Side-chain replacements in a minibinder for an outer membrane beta-barrel protein

The target, an outer membrane beta-barrel protein from the Bacteroidota/Chlorobiota group: MFKQLLTTTSFILILISVTANSAFSQIGLGVTYEIRDEKPTNGFGVHAQLALLNLPMVSLSARAHYSNYSEDNSLTVGNVSYNQEIKSSEFGATAIVSVGLGLFSPYVGLGIGWQNFSVESALADQIADEFDIDVDNEENAAKYFGVIGAAVSPIPLLRPFFEYRYAGITKNNLGPSSNGTWVFGLQIRF

The starting 66-residue minibinder: SQFDRTLDLIRSAKEFVKEATEEYGDESDNIETFLELASDILDIIEDFVEWLEEPYYAAERRRRHQ

Here is the predicted structure of the unmutated complex.
């Protein structure tokens, strides 16, 4: 976990360092509310976005994001109820191509990510203790995704957006092998 | 030019991903997969930027010679 976090953090820092070194003129920072079509369904994210190319009607940007999801669940075995907590976190980087149509900017993108998925369960802990077996309750997976969305710029500095993110998740035994996510976000641009 | 600057950034990122793959790729199949995806995405972005470069400079030359 520490080495994986360090590797992901290093990748993000290098992307930021390489882009910042070129003195790019437009940086966006923002927050998102995210709704997945699989559990855990609700999440919150933060992101940074940098403009890389600005052409007359087309721009290319890079985005780095971190999202966190959790959902509580209950499992009843016999007369005993056990709580479960399903958690997912994600780091990602996305290349975004936007077209400017006045205040409205539709866009598409491709990206990669790293997902941690975990289930905390008293029942699983009890089974592991009683039968002296190893029960996996956490899994990391690489993911790739495409996005389609649109942003509007109703006033300077403010850029609300909405997008749909569809992801393929590699080697995910505890959770789904793919998911779709609706993202509702607000970005401040400098 | 902004194309040269952007391509230099992409190529530097590709070099970093190559170095990270050599250092960490054997530790886990998931890390190796993530780094391969990063390399593939960077190749796609590089190709897209190069694809935009030709028409941009062609249009720029026409403006200068009109």
């Amino acid at each position: 976990m520490f080495k994986q976090l360090l590797t992901t953090t290093s990748f993000i820092l290098i992307l930021i360092s390489v882009t910042a070194n070129s003195a790019f003129s437009q940086i966006g920072l923002g927050v998102t509310y995210e709704i997945r079509d699989e559990k855990p369904t609700n999440g919150f994210g933060v992101h940074a976005q940098l403009a890389l190319l600005n052409l007359p009607m087309v721009s290319l940007s890079a985005r780095a994001h971190y999202s966190n999801y959790s959902e509580d669940n209950s499992l009843t075995v016999g007369n005993v109820s056990y709580n479960q907590e399903i958690k997912s976190s994600e780091f990602g980087a996305t290349a975004i191509v936007s077209v400017g149509l006045g205040l409205f900017s539709p866009y598409v993108g491709l990206g990669i990510g790293w997902q941690n998925f975990s289930v905390e369960s008293a029942l699983a802990d009890q089974i592991a203790d009683e039968f002296d077996i190893d029960v996996d309750n956490e899994e990391n997976a690489a993911k790739y995704f495409g996005v389609i969305g649109a942003a509007v710029s109703p006033i300077p500095l403010l850029r609300p957006f909405f997008e749909y993110r569809y992801a393929g998740i590699t080697k995910n035994n505890l959770g789904p092998s793919s998911n779709g996510t609706w993202v509702f976000g607000l970005q401040i641009r400098f | 030019s902004q194309f040269d600057r952007t391509l230099d950034l992409i190529r530097s990122a590709k070099e970093f991903v190559k170095e990270a793959t050599e250092e960490y790729g054997d530790e886990s199949d998931n890390i190796e997969t993530f780094l391969e995806l990063a390399s593939d995405i960077l190749d796609i972005i590089e190709d897209f930027v190069e694809w935009l470069e030709e028409p941009y400079y062609a249009a720029e030359r026409r403006r200068r010679h009109q």

The site is largely hydrophobic. The binder's first helix lies against target Leu52 to Leu55 and the N-terminal stretch around Ile14 and Val18. Its second helix crosses strands carrying target Ala95, Val97, Leu110, Ile112, Trp114 and Tyr144, and starts beside the loop residues Thr170 and Lys171.

All structures, and all gains, losses and ties in binding, are computed estimates rather than measurements. Each mutant is compared with the parent, meaning the best design so far.

1. The Thr6Ala mutant is predicted to bind more weakly than the parent. Thr6, in the first helix, hydrogen-bonds to the backbone of target Leu52 and rests on Leu53. Alanine has no hydroxyl and less bulk, which may explain the loss, although the mutant cannot be placed reliably on the target.

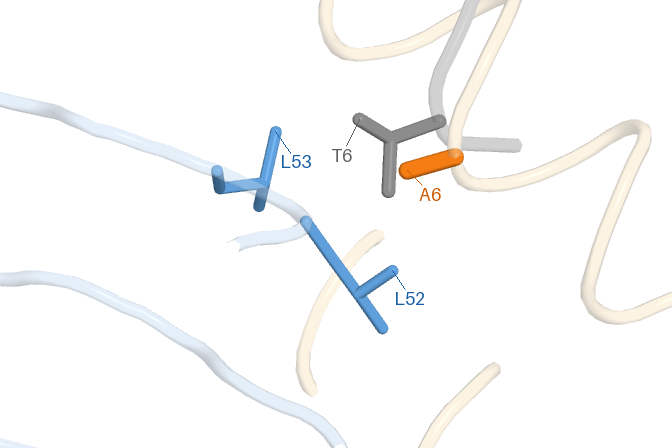
Thr6Ala beside target Leu52 and Leu53, with the old side chain gray, the new one orange and target residues blue. Dashes in these pictures mark polar contacts in a single prediction; only those that persist from model to model count as bonds in the text.

2. With Gln2Val/Phe16His, the binder likely falls far below the parent. In the first helix, Gln2 touches target Leu53 and hydrogen-bonds to the Asn54 backbone, while Phe16 leans on target Ile14. Valine cannot make a side-chain hydrogen bond, and histidine is a more polar partner for isoleucine. The binding mode becomes uncertain, and either replacement could be responsible.

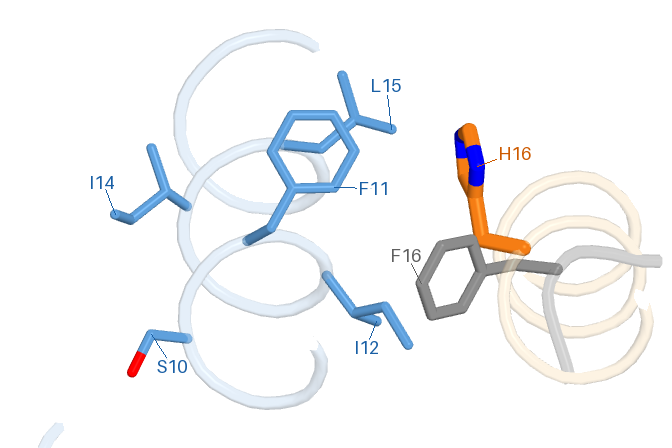
Phe16His near target Phe11, Ile14 and Leu15.

3. If you make Phe3Tyr/Phe16Asn, predicted binding drops sharply. Binder Phe3 sits against target Leu53 and Leu55, which offer no side-chain partner for a tyrosine hydroxyl. Asparagine puts a small amide where a ring met target Ile14. Both add polarity at greasy contacts, a plausible cost, but no dependable pose emerges.

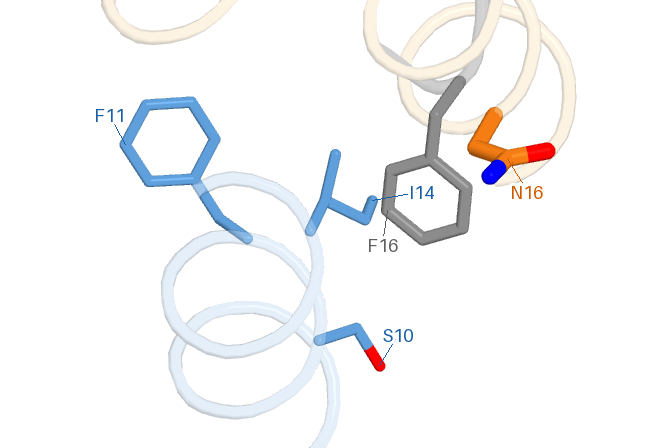
Phe16Asn near target Ser10, Phe11 and Ile14.

4. The Glu27Trp/Ala38Phe mutant is expected to bind much more weakly than the parent. Glu27, in the loop between the helices, forms a salt bridge with target Lys3, and Ala38, in the second helix, just grazes target Ile112. Tryptophan removes the charge, and phenylalanine may need more room than is available. Without a trustworthy model of the complex, these remain guesses.

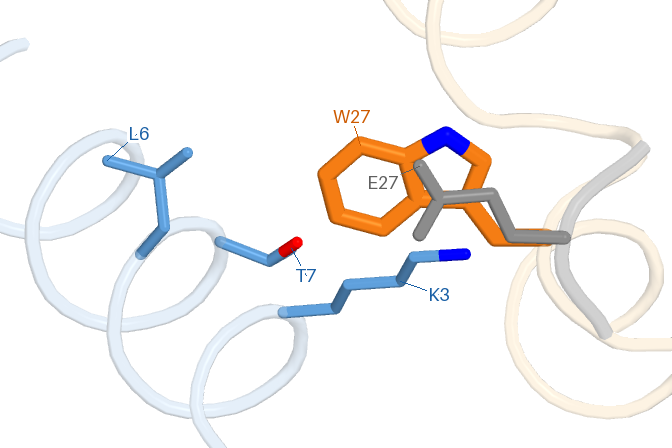
Glu27Trp near target Lys3, Leu6 and Thr7.

5. With Phe16Gln, the binder likely ranks below the parent, and its placement is again uncertain. This replacement comes alone, so position 16 does matter in the starting design. Every polar residue tried here appears in a losing mutant, which suggests that target Ile14 prefers a hydrophobic neighbor.

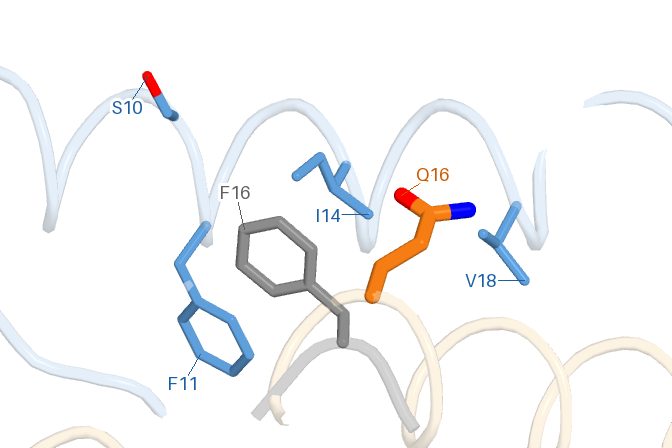
Phe16Gln near target Phe11, Ile14 and Val18.

6. If you make Ile31Thr, predicted binding goes up. Ile31, early in the second helix, packs against target Trp114, whereas threonine only brushes Trp114 and Gln4. The contacts do not explain the gain, though a smaller, more polar residue may suit this edge of the interface. This mutant becomes the parent.

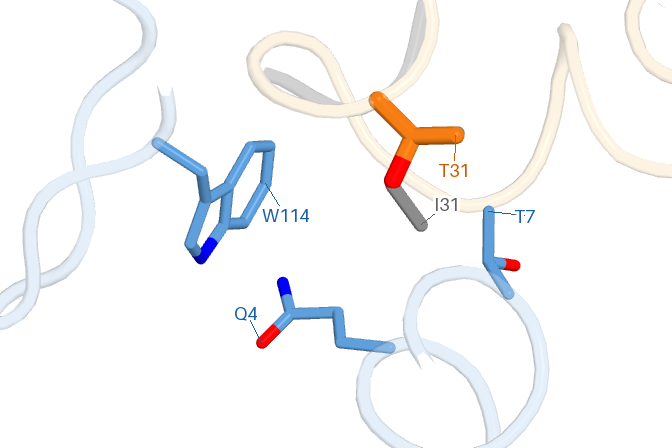
Ile31Thr near target Gln4, Thr7 and Trp114.

7. The Glu27Asp/Asn30Ala mutant is predicted to bind more strongly than the parent. Asp27 still touches target Lys3 but loses the salt bridge. Ala30 stays against target Trp114 while giving up asparagine's hydrogen bond to the Asn140 backbone. Elsewhere, binder Phe34 gains target Phe91 and binder Leu37 gains Ile112, while binder Phe16 leaves Phe11. Shorter side chains may let the second helix settle better, and alanine favors helices, but the credit cannot be divided. Both replacements carry forward.

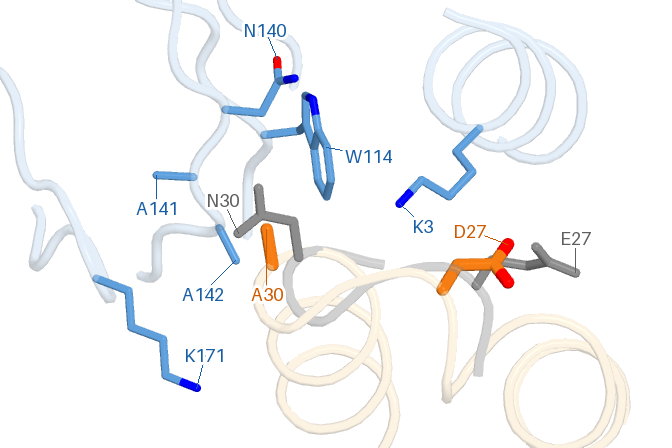
Glu27Asp/Asn30Ala with target Lys3, Trp114, Asn140 and Lys171.

8. With Leu37Val/Phe48Met, predicted binding lands far below the parent's. Both positions are in the second helix. Val37 keeps leucine's partners, target Ile112 and Tyr144, and Met48 keeps target Val97 while adding Leu60. However, binder Thr33, Phe34 and Ile41 lose target Ala142, Phe91 and Ile112, respectively. Binder Leu52 picks up target Leu55, but the helix seems less well seated overall.

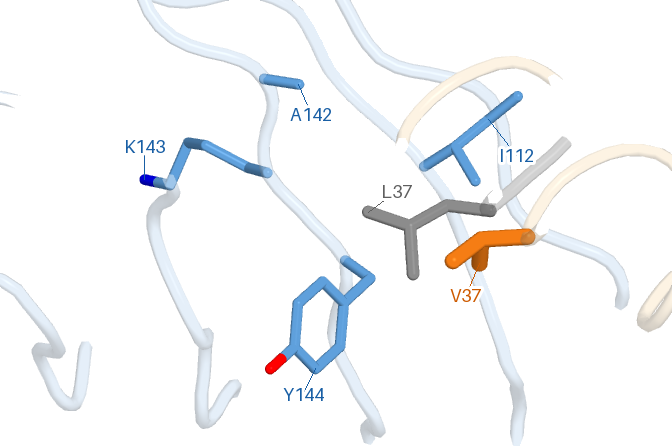
Leu37Val with target Ile112, Ala142, Lys143 and Tyr144.

9. If you make Leu37Val alone, modelled binding goes down. Valine again reaches target Ile112 and Tyr144, but binder Phe34 loses Phe91, even as binder Leu9 gains target Leu52. Valine is shorter than leucine and less comfortable in a helix, so it may fit the same partners less well. The drop is smaller than in mutant 8, suggesting that Phe48Met added a cost there.

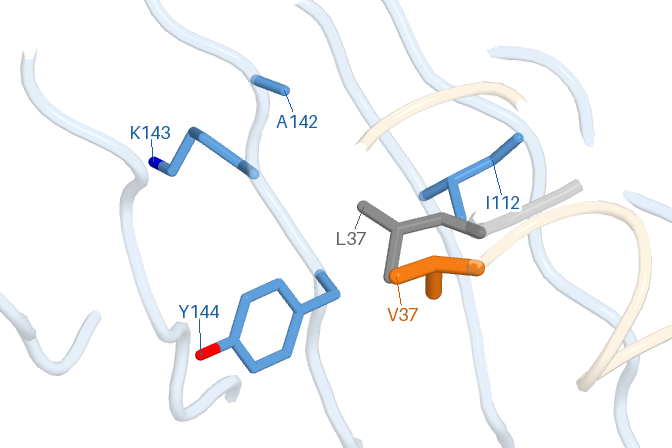
Leu37Val as a single replacement, beside target Ile112 and Tyr144.

10. The Leu37Phe/Phe48Trp mutant is computed to bind much more weakly than the parent. Larger rings replace the side chains that meet target Ile112 and Tyr144 at position 37 and target Val97 at position 48. No reliable arrangement is found. Crowding is possible at either site, and together with the valine result this hints that position 37 wants leucine's particular shape.

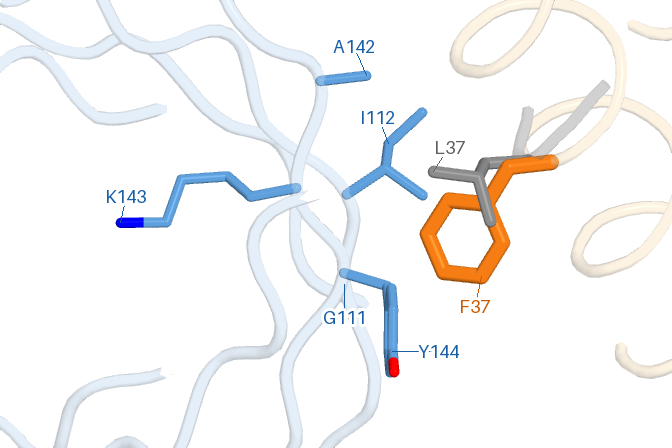
Leu37Phe laid onto the parent's pose, near target Ile112, Ala142 and Tyr144.

11. With Tyr24Met/Phe34Leu, the binder likely ranks well below the parent. Tyr24, late in the first helix, only skims target Leu6, and methionine makes no lasting contact. Phe34 spreads over target Phe91, Ile112, Gly113, Trp114 and Ala142, but leucine retains only Ile112 and Trp114. Binder Ile41 also loses target Leu110, Gly111 and Ile112. Removing the broad ring at 34 looks like the main cause, though it is not isolated.

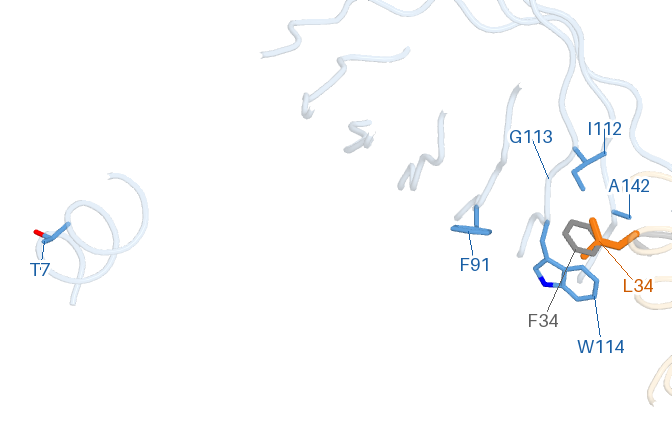
Phe34Leu with target Phe91, Ile112, Gly113, Trp114 and Ala142.

12. If you make Arg5Lys/Tyr24Ile, expected binding falls steeply. In this parent, Arg5 of the first helix hydrogen-bonds to the backbone of target Ala23 and lies against Phe24. Lysine keeps the charge but lacks the flat guanidinium group, and it hardly reaches Ala23. Ile24 has no steady partner, and binder Phe34 loses target Phe91. Since both mutants lacking Tyr24 fare badly, that residue may matter more than its light contact implies.

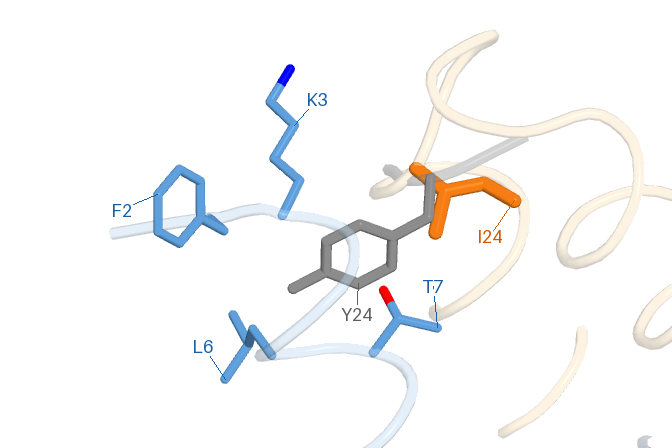
Tyr24Ile near target Phe2, Lys3, Leu6 and Thr7.

13. The Thr33Asp/Ile41Trp mutant is predicted to bind more strongly than the parent. In the second helix, Asp33 gives up threonine's contact with target Ala142 but adds a hydrogen bond to Thr170. Trp41 keeps isoleucine's partners, target Leu110, Gly111 and Ile112, extends across Ala93, Thr94 and Ala95, and hydrogen-bonds to the Leu110 backbone. Small target residues probably leave room for the indole, whose NH is a donor that isoleucine lacks. Binder Ala30 gains target Asn140 and binder Phe34 gains Phe11, while binder Leu37 loses Ile112. Either replacement could drive the gain, and both enter the parent.

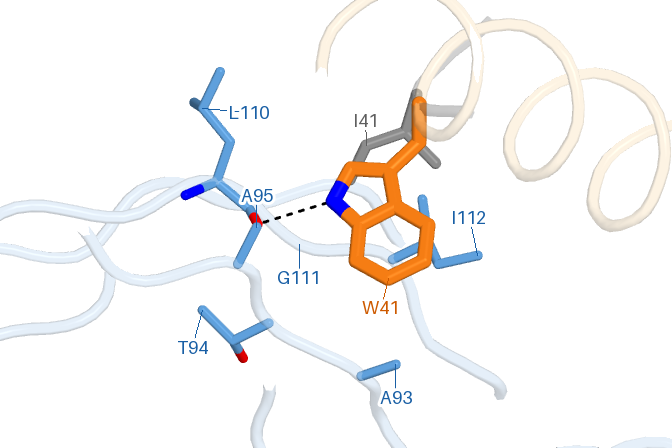
Ile41Trp with target Ala93, Thr94, Ala95, Leu110, Gly111 and Ile112.

14. With Glu32Gly, predicted binding is about level with the parent's. Neither residue at this second-helix position holds on to the target. Binder Asp29 loses its salt bridge to target Lys171, but the backbone of binder Ser28 gains a hydrogen bond to that lysine, and binder Tyr24 meets target Lys3. These shifts may offset each other. Glu32 stays.

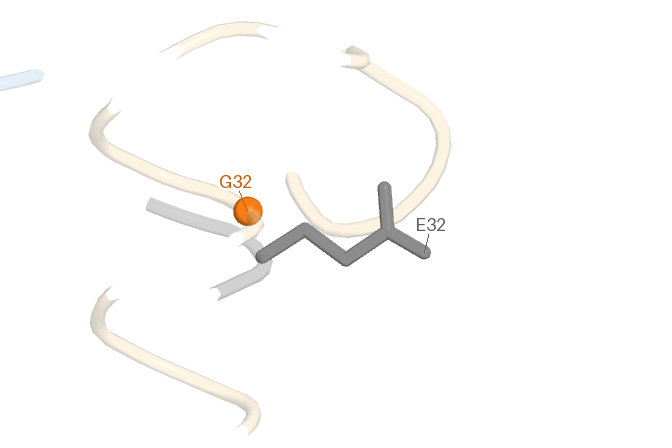
Glu32Gly, with no target residue close enough to be drawn.

15. If you make Glu54Ala, modelled binding essentially stays put. Position 54, late in the second helix, has no persistent target contact before or after, so its charge seems to contribute little. The parent is kept.

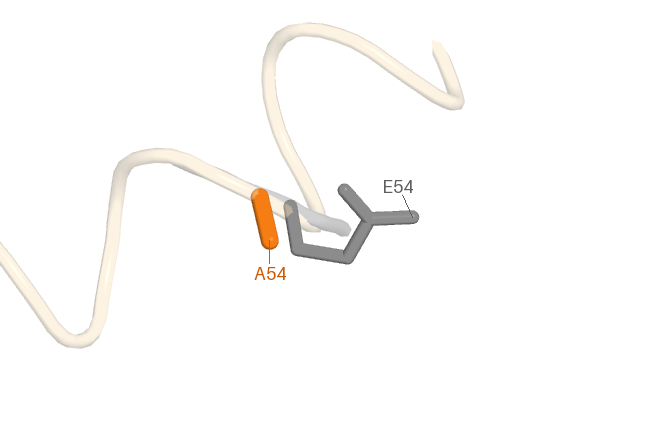
Glu54Ala, with no target residue near enough to show.

16. The Ser39Ala mutant is expected to bind about as strongly as the parent. Neither side chain engages the target from this spot in the second helix. Binder Phe34 loses target Phe11 at no evident cost, and the replacement is not kept.

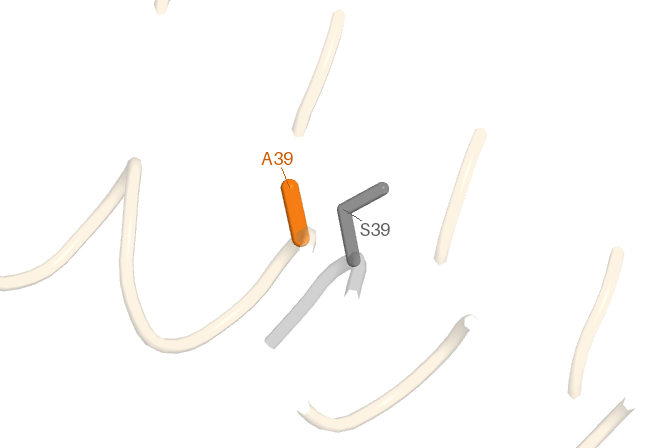
Ser39Ala, with no target residue in close range.

The best design is mutant 13, carrying Glu27Asp/Asn30Ala/Ile31Thr/Thr33Asp/Ile41Trp. It is predicted to bind far better than the starting design, and its interface is modelled with confidence.

Its sequence: SQFDRTLDLIRSAKEFVKEATEEYGDDSDATEDFLELASDWLDIIEDFVEWLEEPYYAAERRRRHQ

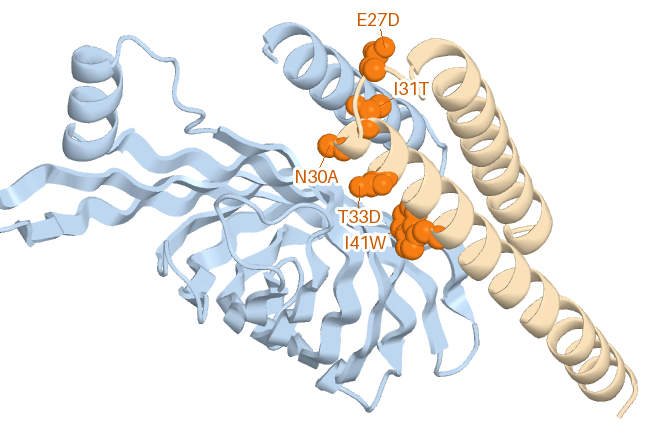
The whole final complex, with the target pale blue, the binder pale orange and side chains that differ from the start as orange spheres.

Against this target, the predictions favor a hydrophobic second-helix face matched to the strands beneath it. That means Phe34 over target Ile112, Gly113 and Trp114, Leu37 against Tyr144, Trp41 across Ala93 to Ala95 and Leu110 to Ile112, and Phe48 on Val97. Near the start of that helix, they favor small residues at 30 and 31, with Asp29 and Asp33 facing target Lys171 and Thr170. On the first helix, they favor keeping Gln2 and Thr6 for hydrogen bonds to the target backbone and Phe3 against target Leu53 and Leu55. Of these preferences, only Thr6, Thr31 and Leu37 are backed by single replacements.

The predictions argue against alanine at 6, valine at 37 and, at least in the starting design, a polar residue at 16. Paired replacements also warn against shrinking Phe34, adding bulk at 37, 38 or 48, and altering Arg5 or Tyr24. Binder positions 32, 39 and 54 tolerate the replacements tried but show no predicted gain.